# Antibody Fv variants against a Paracoccaceae sorting domain-containing protein

The target was the secretion system C-terminal sorting domain-containing protein from Paracoccaceae.

Target sequence: MSTVVSGVAFAGSDDTQITLESYDGTLFLVGQLDDVKNGFYLIDVEGLGVLTVDTTKVICNGSACPSSS

Starting Fv, numbered sequentially along each chain: VH: QVQLQESGPGLVAPSQSLSITCTVSGFSLTDSIMNWVRQPPGKGLEWLGMILDDRATIYNSALKSRLSISKDNSKSQVFLKMNSLHTDDTARYYCARLESSLLLYWGQGTTLTVSS VL: DIVLTQSPASLSASVGETVTITCRASGNVGSSVAWYQQKQGKSPQLLVYSASNLADGVPSRFSGSGSGTQYSLKINSLQPEDFGSYYCQHDFYTPYTFGGGTKLEIK

Here is the predicted structure of the unmutated complex.
């Protein structure tokens, strides 16, 4: 049922690809950043589609991650 | 003071559509992320979806083809619409507000009965 | 979607006892688990967030723990006002899901 993949990178476009890491360090989502809306990342993860992740629950890595203000 | 109050039709026939309104006060709806949750009688909670802004909604995967969440900021109202009702949709329907990423504020709920 | 399995589905305990309710997730949720209390006829109220943090105003006799796919809510020294239903919820990514609930009756 769950297809969330911890610690595994998925192939995709490098210019929009990000990795979202849970603060406990155990869960990684790798995918293409579609948008950031009202405190949520919209990330397109291969095999799962677009997931919505609260920005406060993850560390964003990758050049497409928004700059902190 | 934060207040959320749901209102709806109470009783609806199968195959018809539901519209439930959550009227809010004590905070800016424009800046808020609102959620809907339902609870069938004697059963557990089921998350239905949330609205991030006027154009960004996320729905329960099993129900997404039948659900629509929208809001009217000027009226301080959030709407849940559901098509093609079944008797299994009988439940208490709650609106709830995310604050600091937590569902801290819940309305009292309104009961929908789907029956012929 | 993540499925949360709570156990037990119901239990009875006496005032002063300690009880533990468990929540097993079908996949890793990064410790993004909340626990809610619902008293009969009332809306749910948040008790615990992020697996182990107590919400404001929640008595210290409540505690949450767990990581990965296994989470628990513990209630020490039960009080009469603790009866009701308890739900776990994950909120790492949408869709959010709740456990099936645990009904706690006080003898």
């Amino acid at each position: 049922m769950s297809t969330v993949v911890s610690g595994v990178a998925f192939a995709g476009s490098d210019d929009t690809q990000i990795t979202l890491e849970s603060y406990d360090g155990t869960l990684f989502l790798v995918g293409q950043l579609d948008d950031v809306k009202n405190g949520f990342y919209l990330i397109d993860v291969e095999g799962l589609g677009v997931l919505t992740v609260d920005t406060t629950k993850v560390i964003c890595n990758g050049s497409a991650c928004p700059s902190s203000s | 003071q934060v207040q959320l109050q749901e209102s709806g039709p109470g009783l609806v026939a199968p195959s018809q559509s539901l519209s439930i309104t959550c009227t809010v006060s004590g905070f800016s709806l424009t800046d808020s992320i609102m959620n809907w949750v339902r609870q069938p009688p004697g059963k557990g909670l089921e998350w239905l979806g949330m609205i991030l802004d006027d154009r960004a909604t996320i729905y329960n995967s099993a129900l997404k083809s039948r659900l629509s969440i929208s809001k009217d900021n000027s009226k301080s109202q959030v709407f849940l619409k559901m098509n093609s009702l079944h008797t299994d949709d009988t439940a208490r329907y709650y609106c709830a507000r995310l604050e600091s990423s937590l569902l801290l504020y819940w309305g009292q709920g309104t009961t929908l009965t789907v029956s012929s | 979607d993540i499925v949360l399995t709570q156990s037990p589905a119901s239990l009875s305990a006496s005032v002063g006892e300690t009880v533990t309710i468990t929540c097993r997730a079908s996949g890793n949720v990064g410790s993004s688990v909340a626990w809610y209390q619902q008293k009969q006829g009332k809306s749910p109220q948040l008790l615990v967030y992020s697996a182990s943090n107590l919400a404001d105003g929640v008595p210290s006799r409540f505690s949450g723990s767990g990581s990965g796919t296994q989470y628990s809510l513990k209630i020490n020294s039960l009080q009469p006002e603790d009866f009701g239903s308890y739900y776990c919820q994950h909120d790492f990514y949408t869709p959010y899901t709740f456990g099936g609930g645990t009904k706690l009756e006080i003898k």

All structures and effects on binding described here were computed, and none was measured.

## CDR-L3 and CDR-H3

Light-chain D91F produced a large predicted loss relative to the starting design. D91 had held target K57 through a salt bridge and a backbone hydrogen bond, and the variant could not be placed reliably on the target. Phenylalanine cannot pair with a positive charge, which suggested that the salt bridge was an anchor.

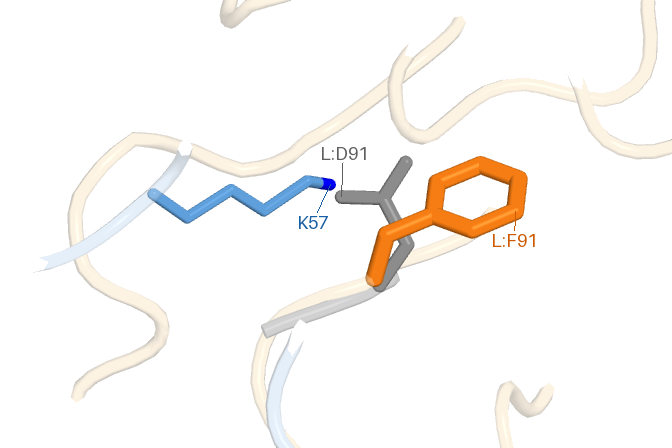
Light-chain D91F near target K57, overlaid on the earlier pose, with the old side chain gray, the new one orange and target residues blue. Here and below, any dashes link polar atoms that lie close in one sampled model; only those that persist from model to model count as bonds in the text.

Heavy-chain S32G/S101K with light-chain Y93S was also far less likely to bind, by the model. Heavy-chain S32 had made no lasting contact, but S101 had hydrogen-bonded to target D54 and T56, and light-chain Y93 had rested against target V4 and L51. No dependable pose emerged, and the blame could not be assigned to one replacement.

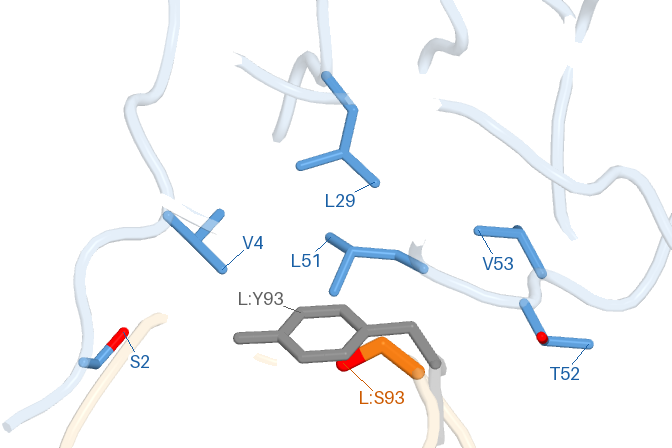
Light-chain Y93S near target V4, L29 and L51, overlaid on the earlier pose.

Heavy-chain L98Y strengthened the modelled interaction and became the incumbent. Leucine had touched only target F40, whereas tyrosine kept that contact and also lay against and hydrogen-bonded to target D54. A ring tipped with a hydroxyl probably suited this boundary between aromatic and acidic surface.

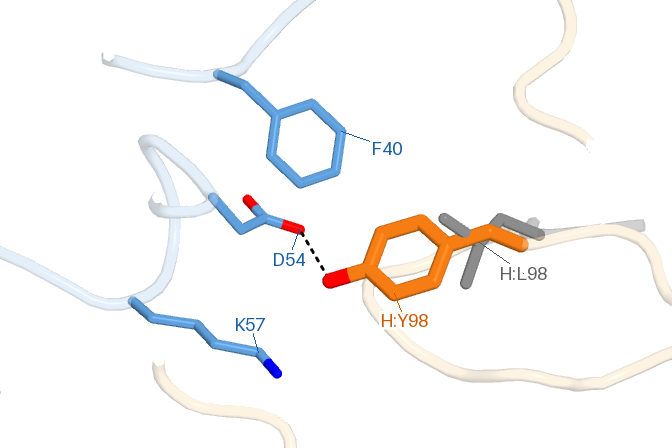
Heavy-chain L98Y with target F40, D54 and K57.

## The light-chain loops and their heavy-chain neighbours

Light-chain S31G was predicted to be tolerated, without displacing the incumbent. Serine had touched and hydrogen-bonded to target D24. Glycine bonded to the same residue through the backbone, which apparently sufficed.

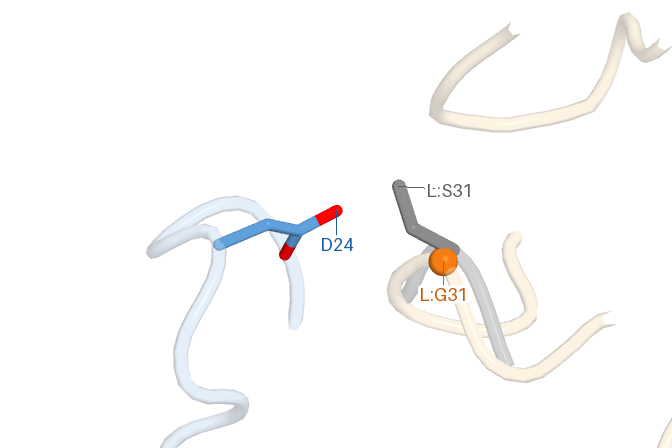
Light-chain S31G with target D24.

Light-chain S32E/Y93F left computed binding about level and was not retained. Serine had only grazed target K57, while glutamate lay against it and formed a salt bridge, and heavy-chain S101 gained a backbone hydrogen bond to it. Light-chain F93 kept the tyrosine's contact with target L51 but lost that with L29.

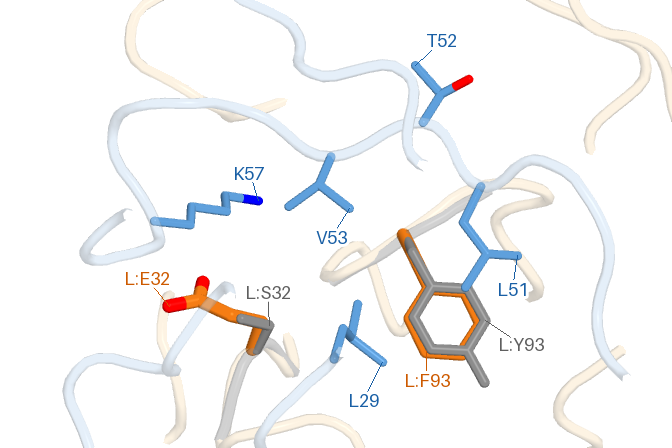
Light-chain S32E/Y93F with target L29, L51 and K57.

With light-chain T94D, the modelled interaction got weaker. Threonine had nestled against target T52, and their backbones had been hydrogen-bonded. Aspartate still made hydrogen bonds to T52, and light-chain Y96 added one, but the packing and the backbone pairing disappeared. The new bonds seemingly could not replace that close fit to the target strand.

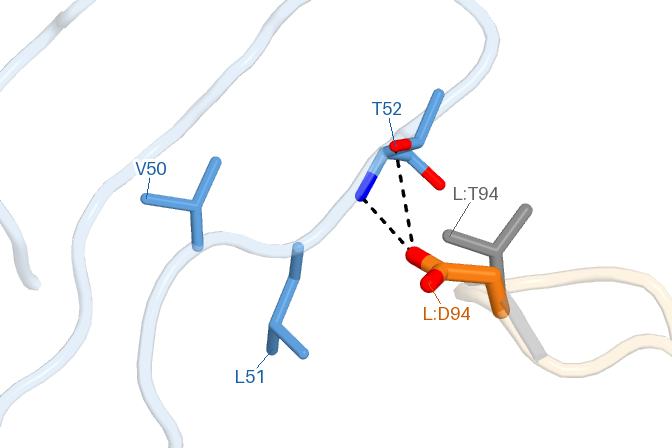
Light-chain T94D with target V50, L51 and T52.

Computed binding fell sharply for heavy-chain L52T/Y98F with light-chain G30T. Heavy-chain position 52 lost its hold on target N38 and F40, while F98, lacking the hydroxyl, lost target D54 and only brushed F40. Light-chain T30 pressed against target S22 and L27, which glycine had scarcely reached. Heavy-chain D53 gained a bond to target N38, but bonds to target T56 and D24 vanished, leaving several possible causes.

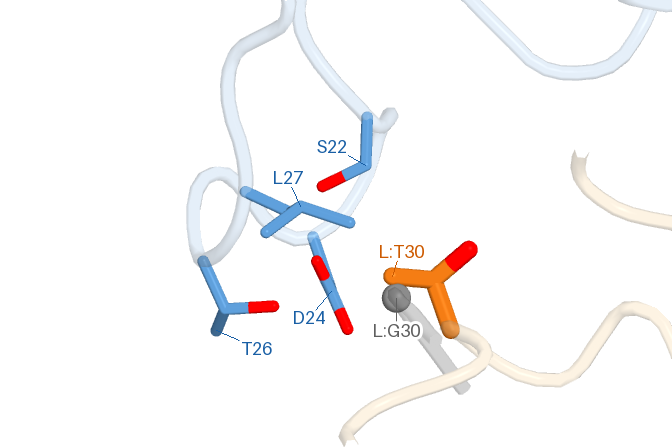
Light-chain G30T with target S22, D24, T26 and L27.

Light-chain S32E alone gave no appreciable predicted change, so the incumbent stood. The salt bridge to target K57 formed again, as did the backbone bond from heavy-chain S101. The cost of stripping water from the charged groups may have offset their attraction.

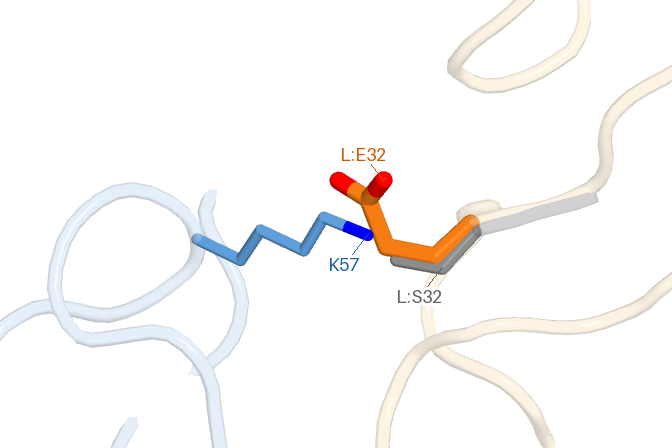
Light-chain S32E with target K57.

Light-chain Y96R was predicted to be severely damaging. Both side chains made only glancing contact with target F40, so the contacts did not explain the result. One possibility was that a charge fitted poorly where this position usually helps the two antibody chains pack together.

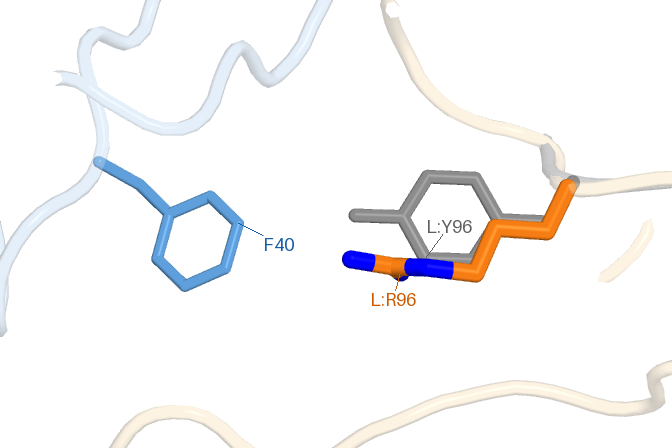
Light-chain Y96R with target F40.

Heavy-chain A56S with light-chain G30L brought a large predicted loss. Heavy-chain S56 hydrogen-bonded to target K37, which alanine had simply touched, and heavy-chain D54 gained a salt bridge there. Light-chain L30 leaned on target S22 and L27. However, heavy-chain M50, L52 and Y98 lost contacts with target F40, N38 and D54, respectively. As with threonine, bulk at light-chain position 30 may have shifted the pose, although neither replacement was tested alone.

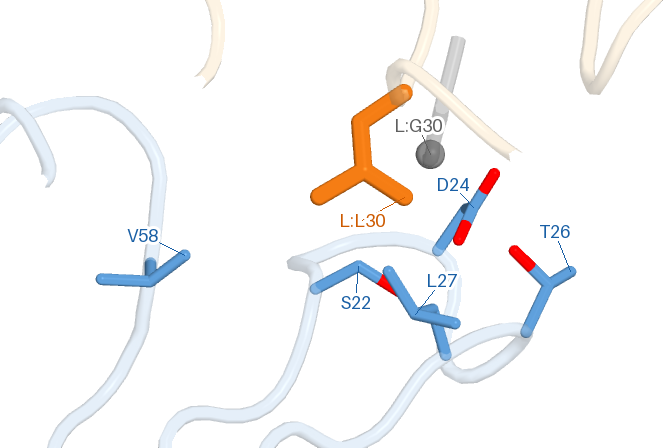
Light-chain G30L with target S22, D24, T26, L27 and V58.

Light-chain F92I/Y93F was predicted to be advantageous and became the incumbent. F92 had spanned target S22, L27, L29 and V58, whereas isoleucine touched only L27. F93 added target L27 to the tyrosine's contacts with L29 and L51, and new backbone bonds linked heavy-chain S101 to target K57 and light-chain S31 to target D24. The pair may have seated better on this leucine-rich patch, but the individual contributions were unresolved.

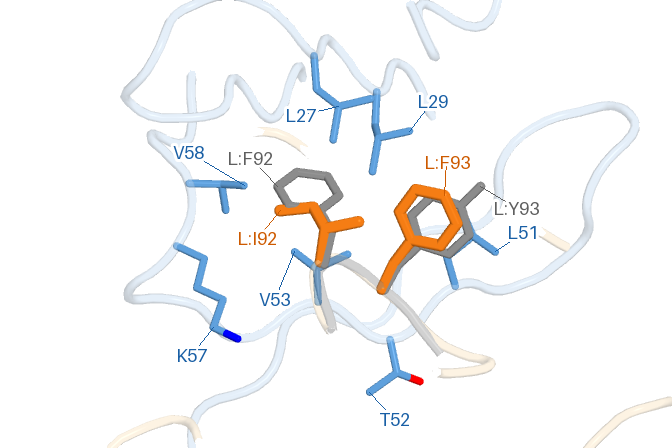
Light-chain F92I/Y93F with target L27, L29, L51 and V58.

On this new incumbent, light-chain S32E left the modelled interaction essentially unchanged and was not kept. Glutamate again turned a marginal contact with target K57 into a salt bridge. Light-chain contacts with target T26 and D24 returned, while heavy-chain A56 lost target K37.

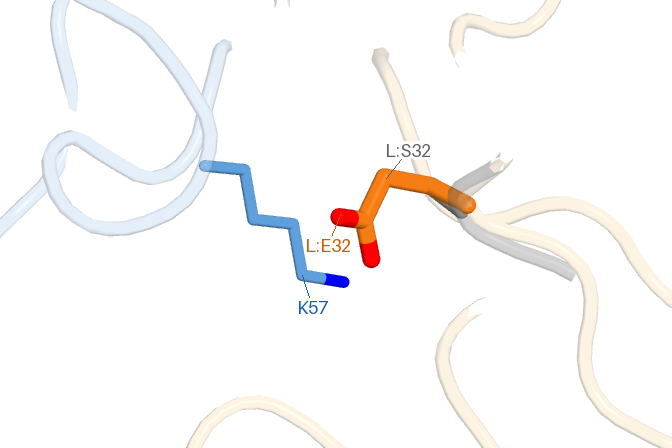
Light-chain S32E with target K57.

## The heavy-chain loops and their light-chain partners

Heavy-chain L103F was about as likely to bind as the incumbent, by the model, and was not adopted. Neither side chain engaged the target consistently, which probably explained the tolerance. The backbone bond from heavy-chain S101 to target K57 disappeared at no evident cost.

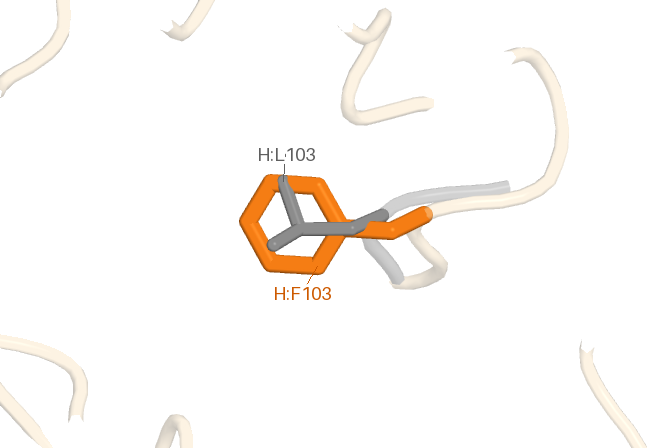
Heavy-chain L103F, with no target residue near enough to be drawn.

Heavy-chain D53S was predicted to be neutral, and the incumbent remained. Aspartate had lain against target K37, whereas serine hydrogen-bonded to target N38. Heavy-chain L52 traded its backbone bond to N38 for packing, suggesting that this edge could be held in more than one way.

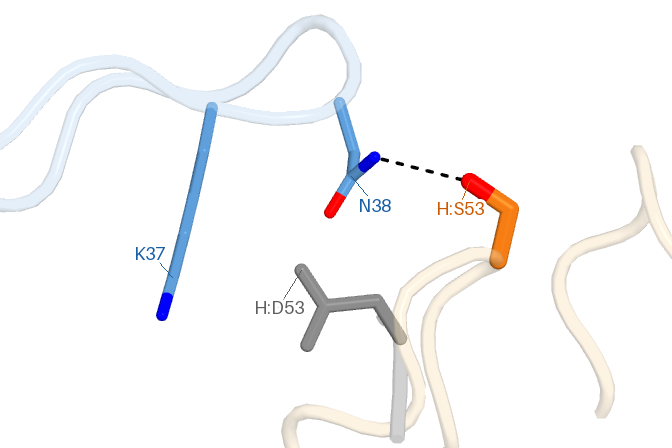
Heavy-chain D53S with target K37 and N38.

Heavy-chain I33G/Y98V made the modelled interaction much weaker. Glycine gave up the isoleucine's contact with target F40, and valine still touched F40 but no longer reached target D54. Heavy-chain S101 picked up contacts with both while losing its bonds to target T56 and K57. Shrinking both side chains probably left F40 poorly enclosed.

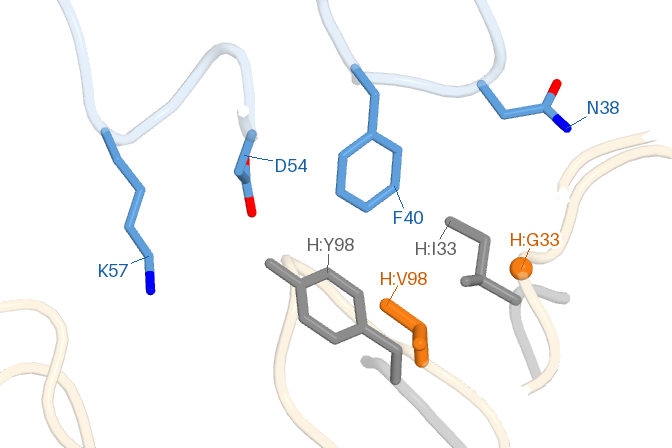
Heavy-chain I33G/Y98V with target N38, F40, D54 and K57.

Computed binding went down for heavy-chain L52I with light-chain N28D/S31I. Heavy-chain I52 preserved the leucine's contacts with target N38 and F40. Light-chain D28 and I31 still touched the target but lost the hydrogen bonds to the target T26 backbone and to D24, although light-chain G68 gained one to D24. Placing an acid and a hydrophobic group near that acidic loop was a plausible, unisolated cause.

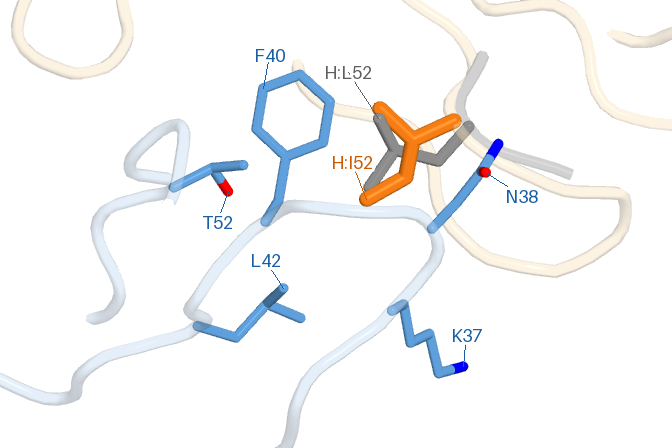
Heavy-chain L52I with target K37, N38, F40, L42 and T52.

Heavy-chain I58V/L102R with light-chain S32E gave a predicted gain and became the incumbent. Heavy-chain V58 touched target T52 as isoleucine had, and R102, like leucine, had no persistent target contact. Light-chain E32 formed its salt bridge with target K57, to which heavy-chain Y98 now also hydrogen-bonded. Because S32E alone had been neutral, the gain presumably required one or both heavy-chain replacements, for reasons the contacts left unclear.

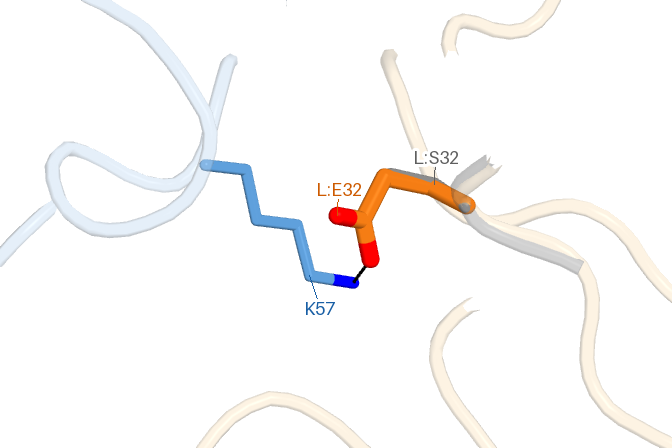
Light-chain S32E with target K57.

Heavy-chain L52F with light-chain T94Y was less likely to bind, by the model. Light-chain Y94 kept the backbone pairing with target T52, lost the threonine's other bond to that backbone, and extended to target F40, V53 and D54. Heavy-chain F52 touched target G39 and F40 but lost N38 and T52. Heavy-chain I33 and M50 both lost target F40, suggesting that the added rings crowded out existing packing.

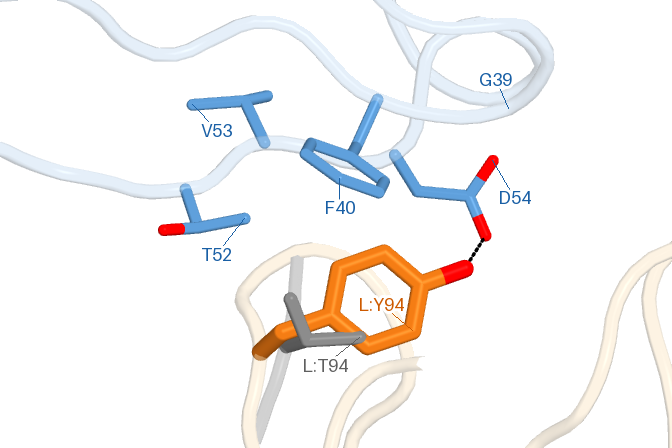
Light-chain T94Y with target G39, F40, T52, V53 and D54, with the old binder overlaid on the new pose.

## The interface as a whole

The best design carried heavy-chain I58V/L98Y/L102R and light-chain S32E/F92I/Y93F. It showed a large predicted gain over the start, with a confidently modelled interface.

Final Fv sequence: VH: QVQLQESGPGLVAPSQSLSITCTVSGFSLTDSIMNWVRQPPGKGLEWLGMILDDRATVYNSALKSRLSISKDNSKSQVFLKMNSLHTDDTARYYCARYESSRLLYWGQGTTLTVSS VL: DIVLTQSPASLSASVGETVTITCRASGNVGSEVAWYQQKQGKSPQLLVYSASNLADGVPSRFSGSGSGTQYSLKINSLQPEDFGSYYCQHDIFTPYTFGGGTKLEIK

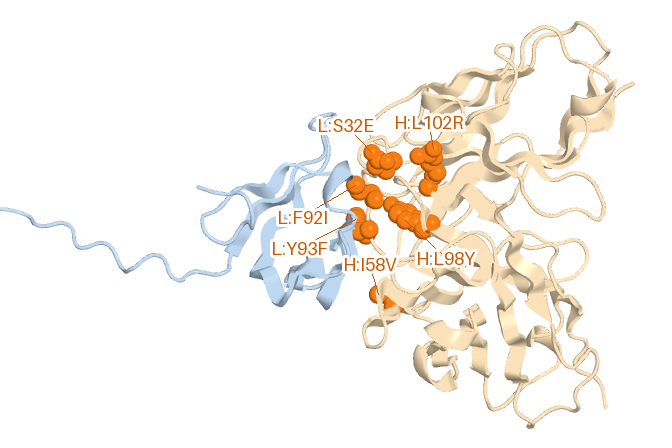
The final complex, with the target pale blue, the binder pale orange and side chains that differ from the start as orange spheres.

The predictions favored enclosing target F40 with hydrophobic heavy-chain I33, M50 and L52, together with a tyrosine at heavy-chain position 98 that could also bond to target D54. At target K57 they favored an acid at light-chain position 91, while a second acid at position 32 added little alone. Light-chain T94 suited the backbone of the target T52 strand, and nonpolar light-chain I92 and F93 suited target L27, L29 and L51. The polar rim was served by light-chain N28 at target T26, serine or glycine at light-chain position 31 beside target D24, and heavy-chain S101 at target T56.

The predictions argued against light-chain D91F, T94D and Y96R. On evidence from combined replacements only, they also disfavored enlarging light-chain G30, giving up the CDR-L1 hydrogen bonds, and either thinning or crowding the side chains around target F40. Additional contacts often brought no predicted benefit, particularly when established ones were lost in exchange.